# Designing a minibinder for a DUF4148 protein

The target is a DUF4148 domain-containing protein from Burkholderiales. Its binding site is mostly helical, with many arginines beside a patch of alanine, threonine and methionine.

Target sequence, possibly a single domain: MGVGVAHAQGVATPGVDQRQINQERRIEQGVASGQLTPREAARMQRQQNRVAAAEADAKADGRVTATERARLHAMQDRNSRRIHRQKHDRQRVR

Starting binder, 94 residues: DDDDDDGGDDEDDEEMIIQVLRQLFRHMGVPGPSQKEFIRIIREGLISLDELGEYVYNFLRPYVSPEMRPELEREMKKFNKFLRQLKEERAQQQ

Folding the sequences together gives this model.
Amino acid sequence: MGVGVAHAQGVATPGVDQRQINQERRIEQGVASGQLTPREAARMQRQQNRVAAAEADAKADGRVTATERARLHAMQDRNSRRIHRQKHDRQRVR
Amino acid sequence: DDDDDDGGDDEDDEEMIIQVLRQLFRHMGVPGPSQKEFIRIIREGLISLDELGEYVYNFLRPYVSPEMRPELEREMKKFNKFLRQLKEERAQQQ
Repeated sequence: MGVGVAHAQGVATPGVDQRQINQERRIEQGVASGQLTPREAARMQRQQNRVAAAEADAKADGRVTATERARLHAMQDRNSRRIHRQKHDRQRVR
Repeated sequence: DDDDDDGGDDEDDEEMIIQVLRQLFRHMGVPGPSQKEFIRIIREGLISLDELGEYVYNFLRPYVSPEMRPELEREMKKFNKFLRQLKEERAQQQ
């Protein structure tokens, strides 16, 4: 069963954390399968790093507001769409 | 000089703003129909990014009890920070 304590919800971002892990896995899988070039993967890693930095900033004062939590999820949604698009090159213009 | 990016940055920004606003409005207790009305105005492009913070604050104020006013102020500080960072990100990309 879960080890979470109900009283820690104002600071914790477990949904954000899990999504970061999932998206890192998707990038790794894309490189391994040849769907992403190393250059594309590096760009996506930079976007992942921006989410991690924003998360650390949001947690720095000991409280994550609803606005900050929503922003983190919105950034992850944007990154997820970008990962999907890069794996499907057909949308790219040369 | 980078051909890998999707050209839909303005749509991504709008969707990110809407995602954040939905969570903020839910957090502050705005009824669903009123949320939809405000979001419709956003999608019509009637409010500039510079004006948005003030419009959101004025929209929220009637729904917020005096006891919740400090929470509104805390959330709006973070929302305005989010908007400023989004504008800075756009300027760096142009």

Every structure and effect on binding described here is computed, not measured. Each candidate mutates the parent, the best design so far. Residues belong to the binder unless marked as the target's.

## The charged rim and central patch

In the starting binder, Asp12 touches target Arg78 and Arg81, Gln85 hydrogen-bonds to target Arg71, and Asp1 and Asp10 have no stable partners. Would you keep D1S/D10E/D12E/Q85M or drop it?

Prediction: Keep it; binding improves, and this becomes the parent. Glu12 forms salt bridges with target Arg82 and Arg85, while Met85 rests against target Arg71. A longer acid and added nonpolar contact may outweigh the salt bridges lost at Asp6 and Glu89.

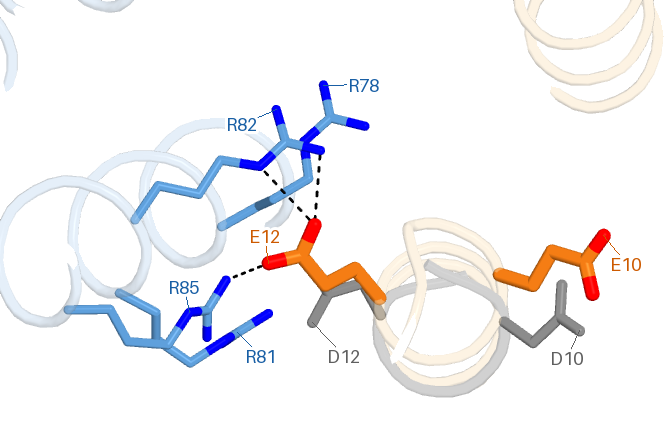
D12E and D10E with target Arg78, Arg81, Arg82 and Arg85, showing old side chains in gray, new ones in orange and target residues in blue. These views use one predicted model apiece and draw its polar contacts as dashes; only those that persist from model to model count as bonds in the text.

Val20 touches target Thr67, Ala70 and Arg71, Arg74 lies near target Arg63, and Lys78 pairs with target Asp61 and Glu68. Does V20A/R74Q/K78L impair binding?

Prediction: Yes, severely. No reliable bound arrangement emerges, so lost packing and charge pairing are only possible causes.

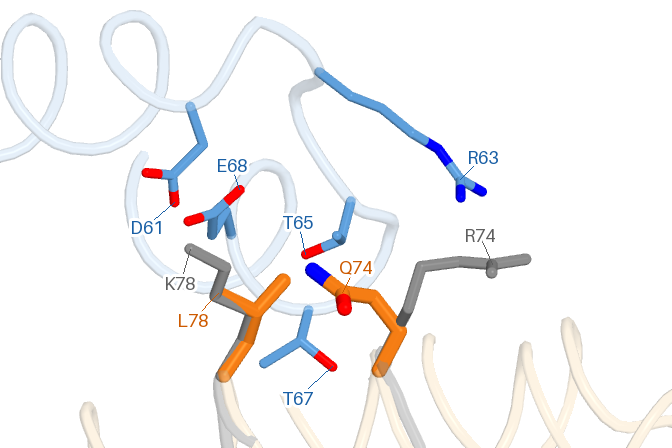
K78L and R74Q overlaid on the parent's pose, with target Asp61, Arg63 and Glu68.

Glu12 pairs with target Arg82 and Arg85, Glu71 pairs with target Arg63, and Phe79 covers target Thr67. Is E12D/E71R/F79L affinity-enhancing, affinity-reducing or neutral?

Prediction: Affinity-reducing. The binder shifts. Asp12 still finds arginines and Leu79 still meets target Thr67, but the charge reversal at binder position 71 removes a salt bridge, which may contribute.

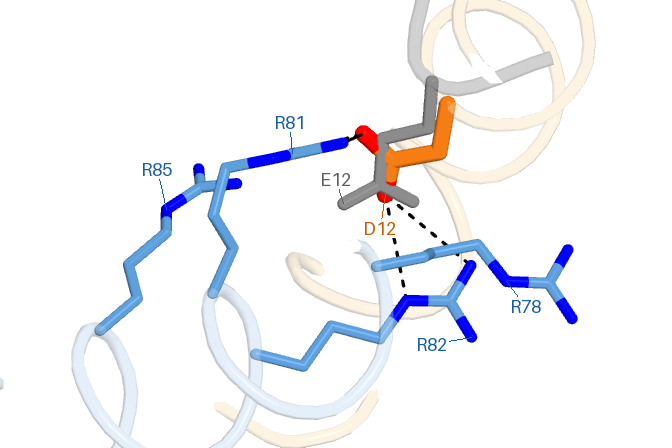
E12D with target Arg78, Arg81, Arg82 and Arg85.

Gln23 touches target Ala70, while Lys78 lies across target Thr65, Thr67 and Glu68 and makes its salt bridges. After Q23A/K78A, does the binder bind more or less avidly?

Prediction: More avidly, it seems, and both mutations carry forward. Ala23 only grazes the target, and Ala78 fits against target Thr67 and Glu68. Met85 now reaches target Met75, and Glu89 pairs with target Arg50. Smaller side chains may let the helices settle better, despite losing the lysine's salt bridges.

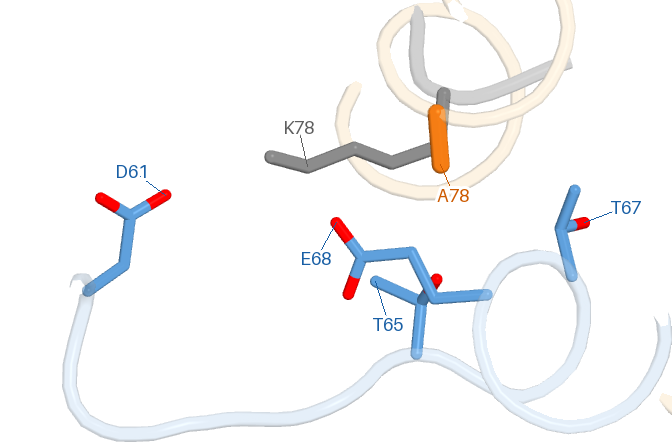
K78A with target Asp61, Thr65, Thr67 and Glu68.

Asp6 has no stable partner, Glu12 pairs with target Arg82, Arg74 touches target Arg63, and Phe82 leans on target Arg71. Would you keep D6E/E12I/R74L/F82Y?

Prediction: Drop it; binding suffers. Ile12, Leu74 and Tyr82 all touch the target, but salt bridges disappear at binder positions 12 and 89. That may cost more than removing a like-charge pair gains.

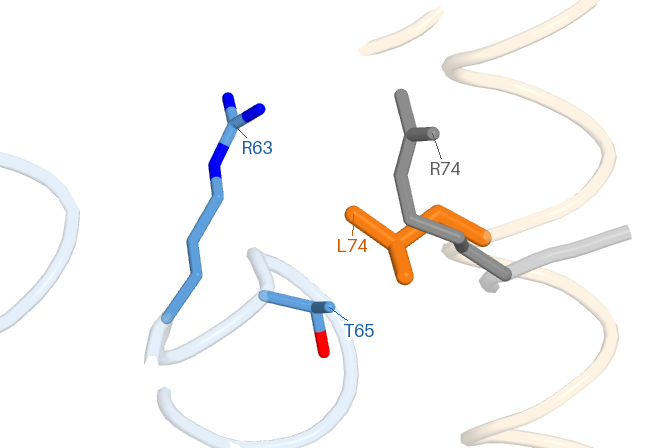
R74L with target Arg63 and Thr65.

## Around target Ala66 and Thr67

His27 rests on target Ala66, and Phe79 on target Thr67. Does H27F/F79S impair binding?

Prediction: Yes, greatly. Phe27 preserves its contact, but Ser79 scarcely reaches target Thr67, suggesting that position 79 needs nonpolar bulk.

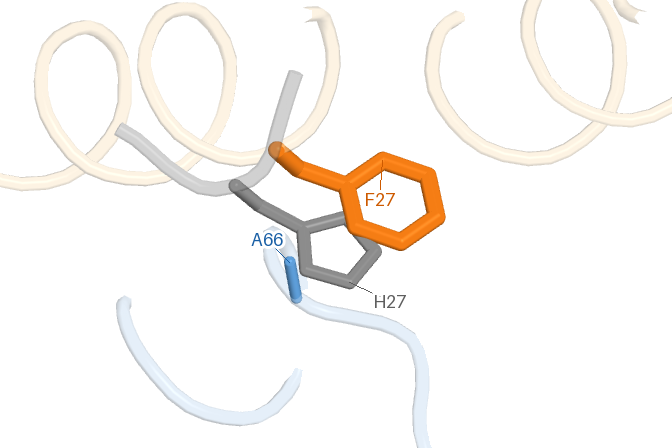
H27F with target Ala66.

Glu75 hydrogen-bonds to the backbone of target Ala66 and Thr67, and to that threonine's side chain. Glu12 meets target Arg78 and Arg82, Val20 touches target Ala70 and Arg71, and Leu24 brushes target Thr67. How would you classify the effect of E12D/V20F/L24T/E75L on affinity?

Prediction: Strongly affinity-reducing. The binder docks differently, with Phe20 on target Gln45 and Leu75 on target Glu28. Losing the glutamate's hydrogen bonds and crowding position 20 could each disfavor the original site.

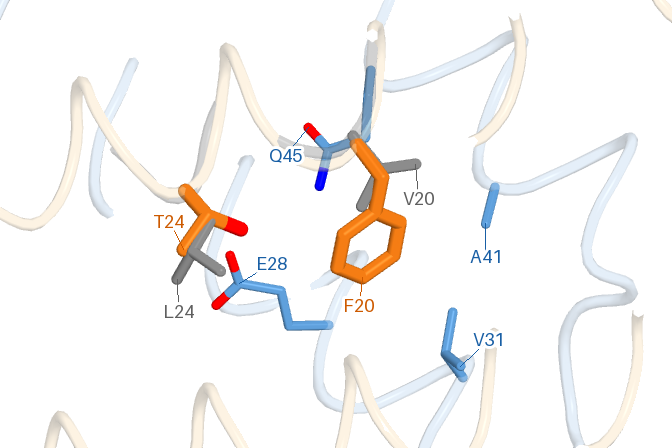
V20F and L24T with target Glu28, Val31, Ala41 and Gln45, the parent overlaid on the new pose.

Asp2 makes no lasting contact, and His27 touches target Ala66. After D2N/H27F, is binding more or less avid?

Prediction: Apparently neither, so the parent stays. Phe27 again meets target Ala66. Its tolerance here points to F79S as the likely problem in H27F/F79S.

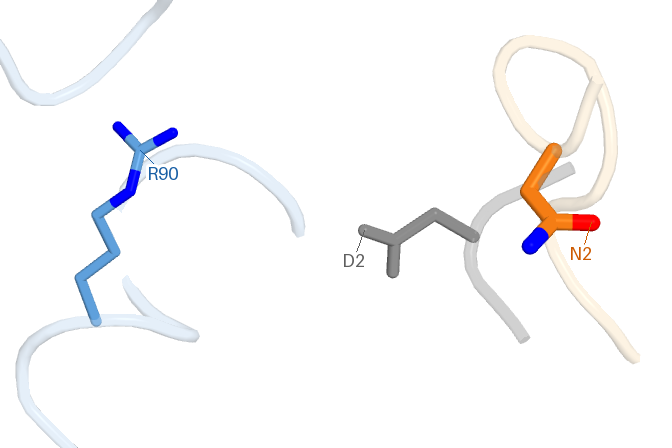
D2N with target Arg90.

Glu12 and Glu89 pair with target arginines, Ala23 skims target Ala66 and Ala70, and Glu75 holds the target backbone. Would you keep E12K/A23L/E75R/E89D?

Prediction: Drop it; binding suffers badly. No convincing complex forms. Turning acids into bases plausibly repels this arginine-rich site and breaks the hydrogen bonds at position 75.

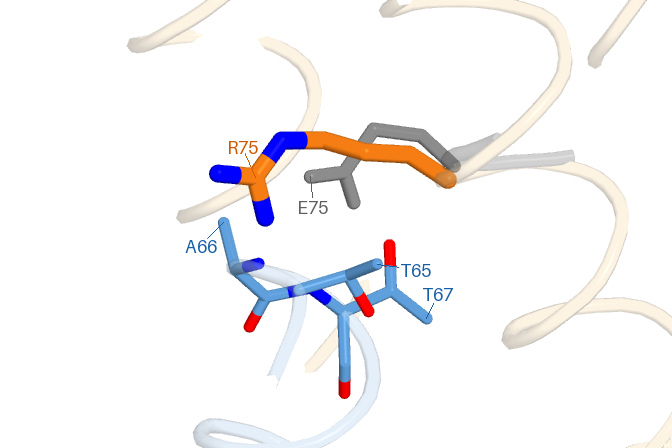
E75R overlaid on the parent's pose, with target Thr65, Ala66 and Thr67.

## Along the target helix

Asp3, Glu15 and Ile18 all lack stable target contacts. Is D3Q/E15R/I18P affinity-enhancing, affinity-reducing or neutral?

Prediction: Affinity-enhancing, making this the new parent. Gln3 brushes target Arg43, Arg15 lies against target Arg81 despite their like charges, and Pro18 has no partner. Glu12 trades target Arg82 for Arg81. These contacts do not clearly explain the gain, though proline might reshape the binder's first helix.

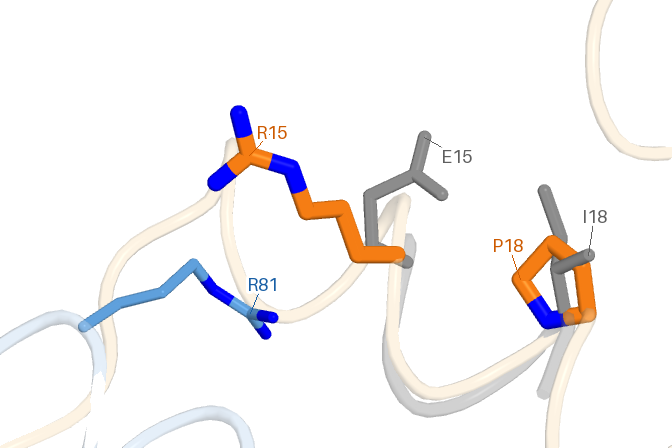
E15R and I18P with target Arg81.

Arg15 touches target Arg81, Met16 spans target Ala74, Met75 and Arg78, and Gln19 hydrogen-bonds to target Asp77. Does R15E/M16L/Q19N impair binding?

Prediction: Yes, sharply. Glu15 hardly meets target Arg81, Leu16 misses target Arg78, and Asn19 loses the hydrogen bond. Reach seems to matter here, even when the chemistry stays similar.

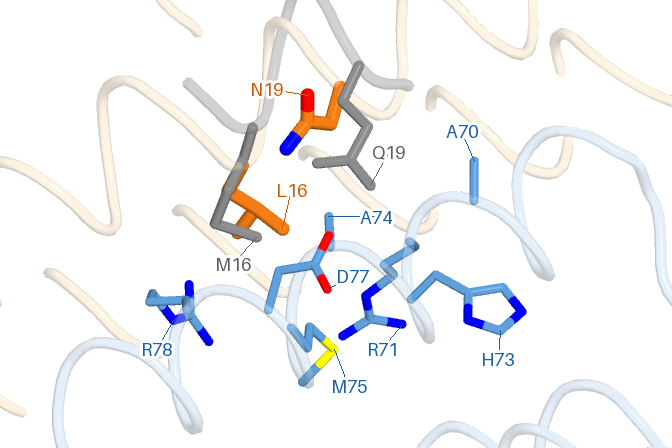
M16L and Q19N with target Ala74, Met75, Asp77 and Arg78.

Ala78 sits against target Thr67 and Glu68, and Phe82 against target Arg71. How would you classify A78S/F82Y?

Prediction: Strongly affinity-reducing. Ser78 gains a hydrogen bond to target Thr65 and Tyr82 retains its partner, but Met85 loses target Met75. Stripping water from the added hydroxyls may cost more than the new bond repays.

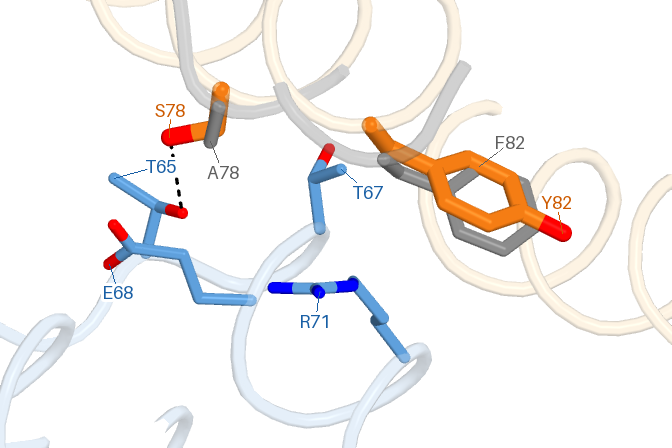
A78S and F82Y with target Thr65, Thr67, Glu68 and Arg71.

## The target's loop-to-helix junction

Val20 touches target Ala70, Arg74 lies near target Arg63, and Glu75 bonds to target Ala66 and Thr67. After V20A/R74E/E75F, is binding more or less avid?

Prediction: Far less avid, with no dependable placement of the binder. Backbone NH groups at a helix's start suit an acidic partner, a role phenylalanine is unlikely to fill.

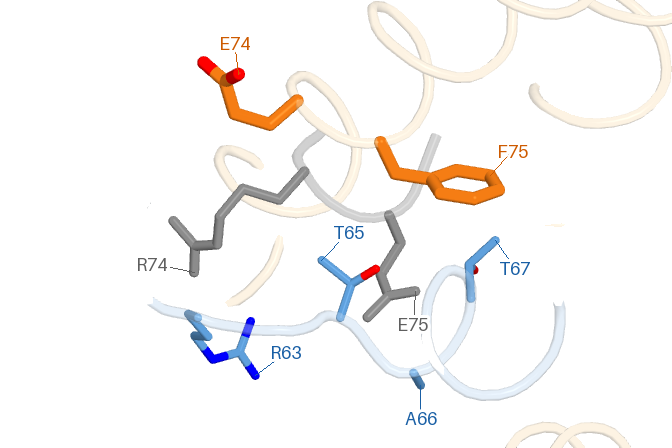
E75F and R74E overlaid on the parent's pose, with target Arg63, Thr65, Ala66 and Thr67.

With Val20 and Glu75 making those same contacts in the parent, would you keep V20S/E75I?

Prediction: Drop it; binding suffers greatly. Again the binder finds no clear placement. Changing these two positions is enough, although their separate contributions remain unknown.

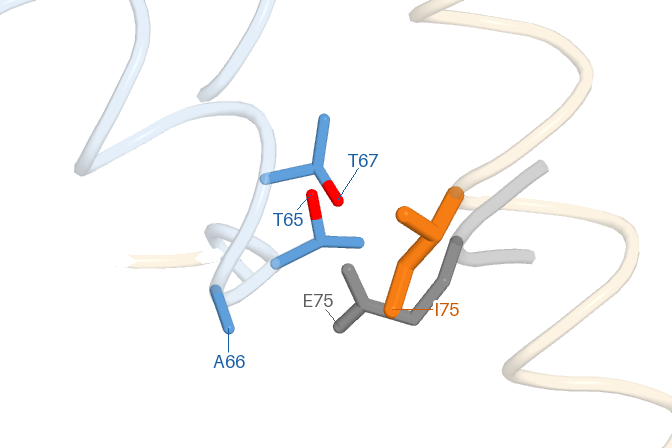
E75I overlaid on the parent's pose, with target Thr65, Ala66 and Thr67.

His27 contacts target Ala66, and Gln92 just reaches target Arg50. Does H27Y/Q92Y impair binding?

Prediction: No; binding is about the same, and the parent stays. Tyr27 keeps target Ala66 and hydrogen-bonds to target Gln9, while Tyr92 has no stable partner. An extra hydrogen bond need not bring a net gain.

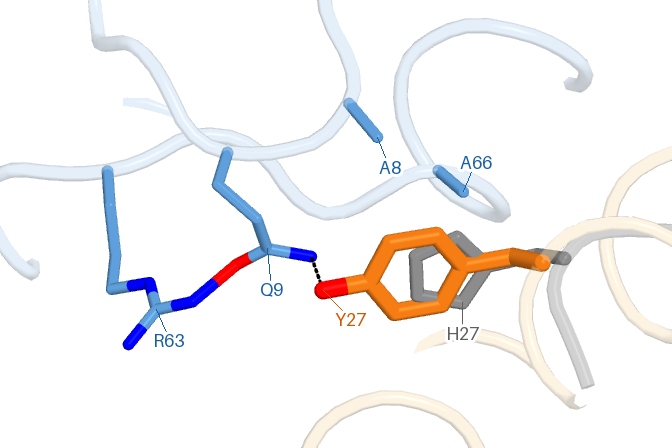
H27Y with target Ala8, Gln9, Arg63 and Ala66.

## Around target Arg78

Glu12 touches target Arg78 and pairs with target Arg81 and Arg85. Ala23 skims target Ala66 and Ala70, and Phe82 meets target Arg71. Is E12A/A23I/F82M affinity-enhancing, affinity-reducing or neutral?

Prediction: Strongly affinity-reducing. The new side chains all touch the target, but Ala12 cannot form salt bridges, Met16 loses target Arg78, and Gln19 loses target Ala74 and Asp77. The first helix's grip probably loosens.

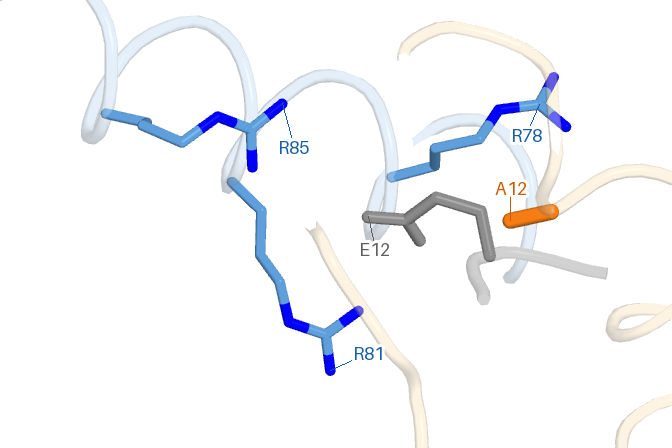
E12A with target Arg78, Arg81 and Arg85.

Gly7 grazes target Arg82, Asp9 has no steady partner, and Glu89 pairs with target Arg78. After G7I/D9Y/E89A, is binding more or less avid?

Prediction: Less avid, it seems. The binder shifts, and none of the new residues holds a contact. Removing acids may weaken attraction to this positive surface.

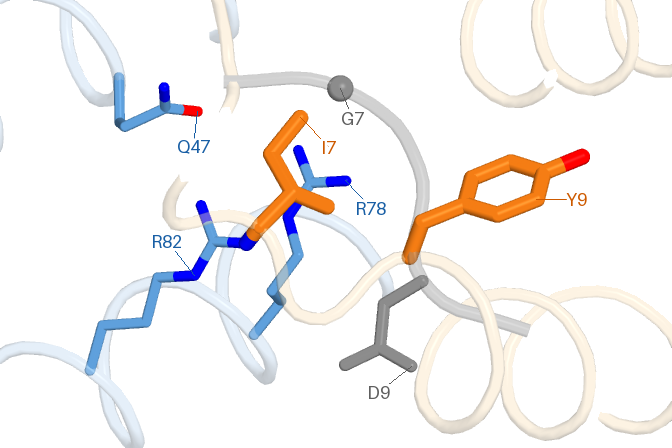
G7I and D9Y with target Gln47, Arg78 and Arg82, the parent overlaid on the new pose.

## The whole interface

The best design combines D1S/D10E/D12E/Q85M, Q23A/K78A and D3Q/E15R/I18P, and is predicted to bind far better than the start.

Its sequence: SDQDDDGGDEEEDERMIPQVLRALFRHMGVPGPSQKEFIRIIREGLISLDELGEYVYNFLRPYVSPEMRPELEREMKAFNKFLRMLKEERAQQQ

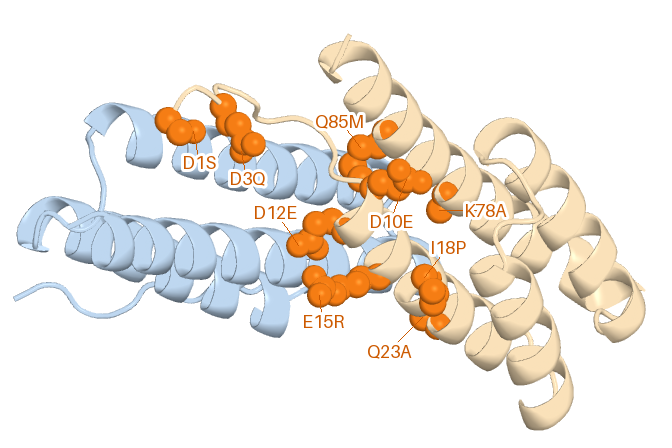
The final complex, with the target pale blue, the binder pale orange and side chains that differ from the start as orange spheres.

The predictions favor a nonpolar center: Met16 along target Ala74, Met75 and Arg78, Val20 on target Ala70, Phe79 on target Thr67, and Phe82 and Met85 against target Arg71. Small alanines suit binder positions 23 and 78, while position 27 accepts histidine, phenylalanine or tyrosine.

Around that center, they favor Glu75 at the start of the target helix, Gln19 reaching target Asp77, Lys81 paired with target Asp57, and acids at binder positions 6, 12, 71 and 89 facing arginines.

Because the mutations come in groups, these individual preferences are inferences. With that caution, the predictions favor leaving Glu75, Val20 and Glu12 in place, and avoiding shorter side chains at 16, 19 and 79, hydroxyls added together at 78 and 82, and the removal of acids that pair with the target's arginines.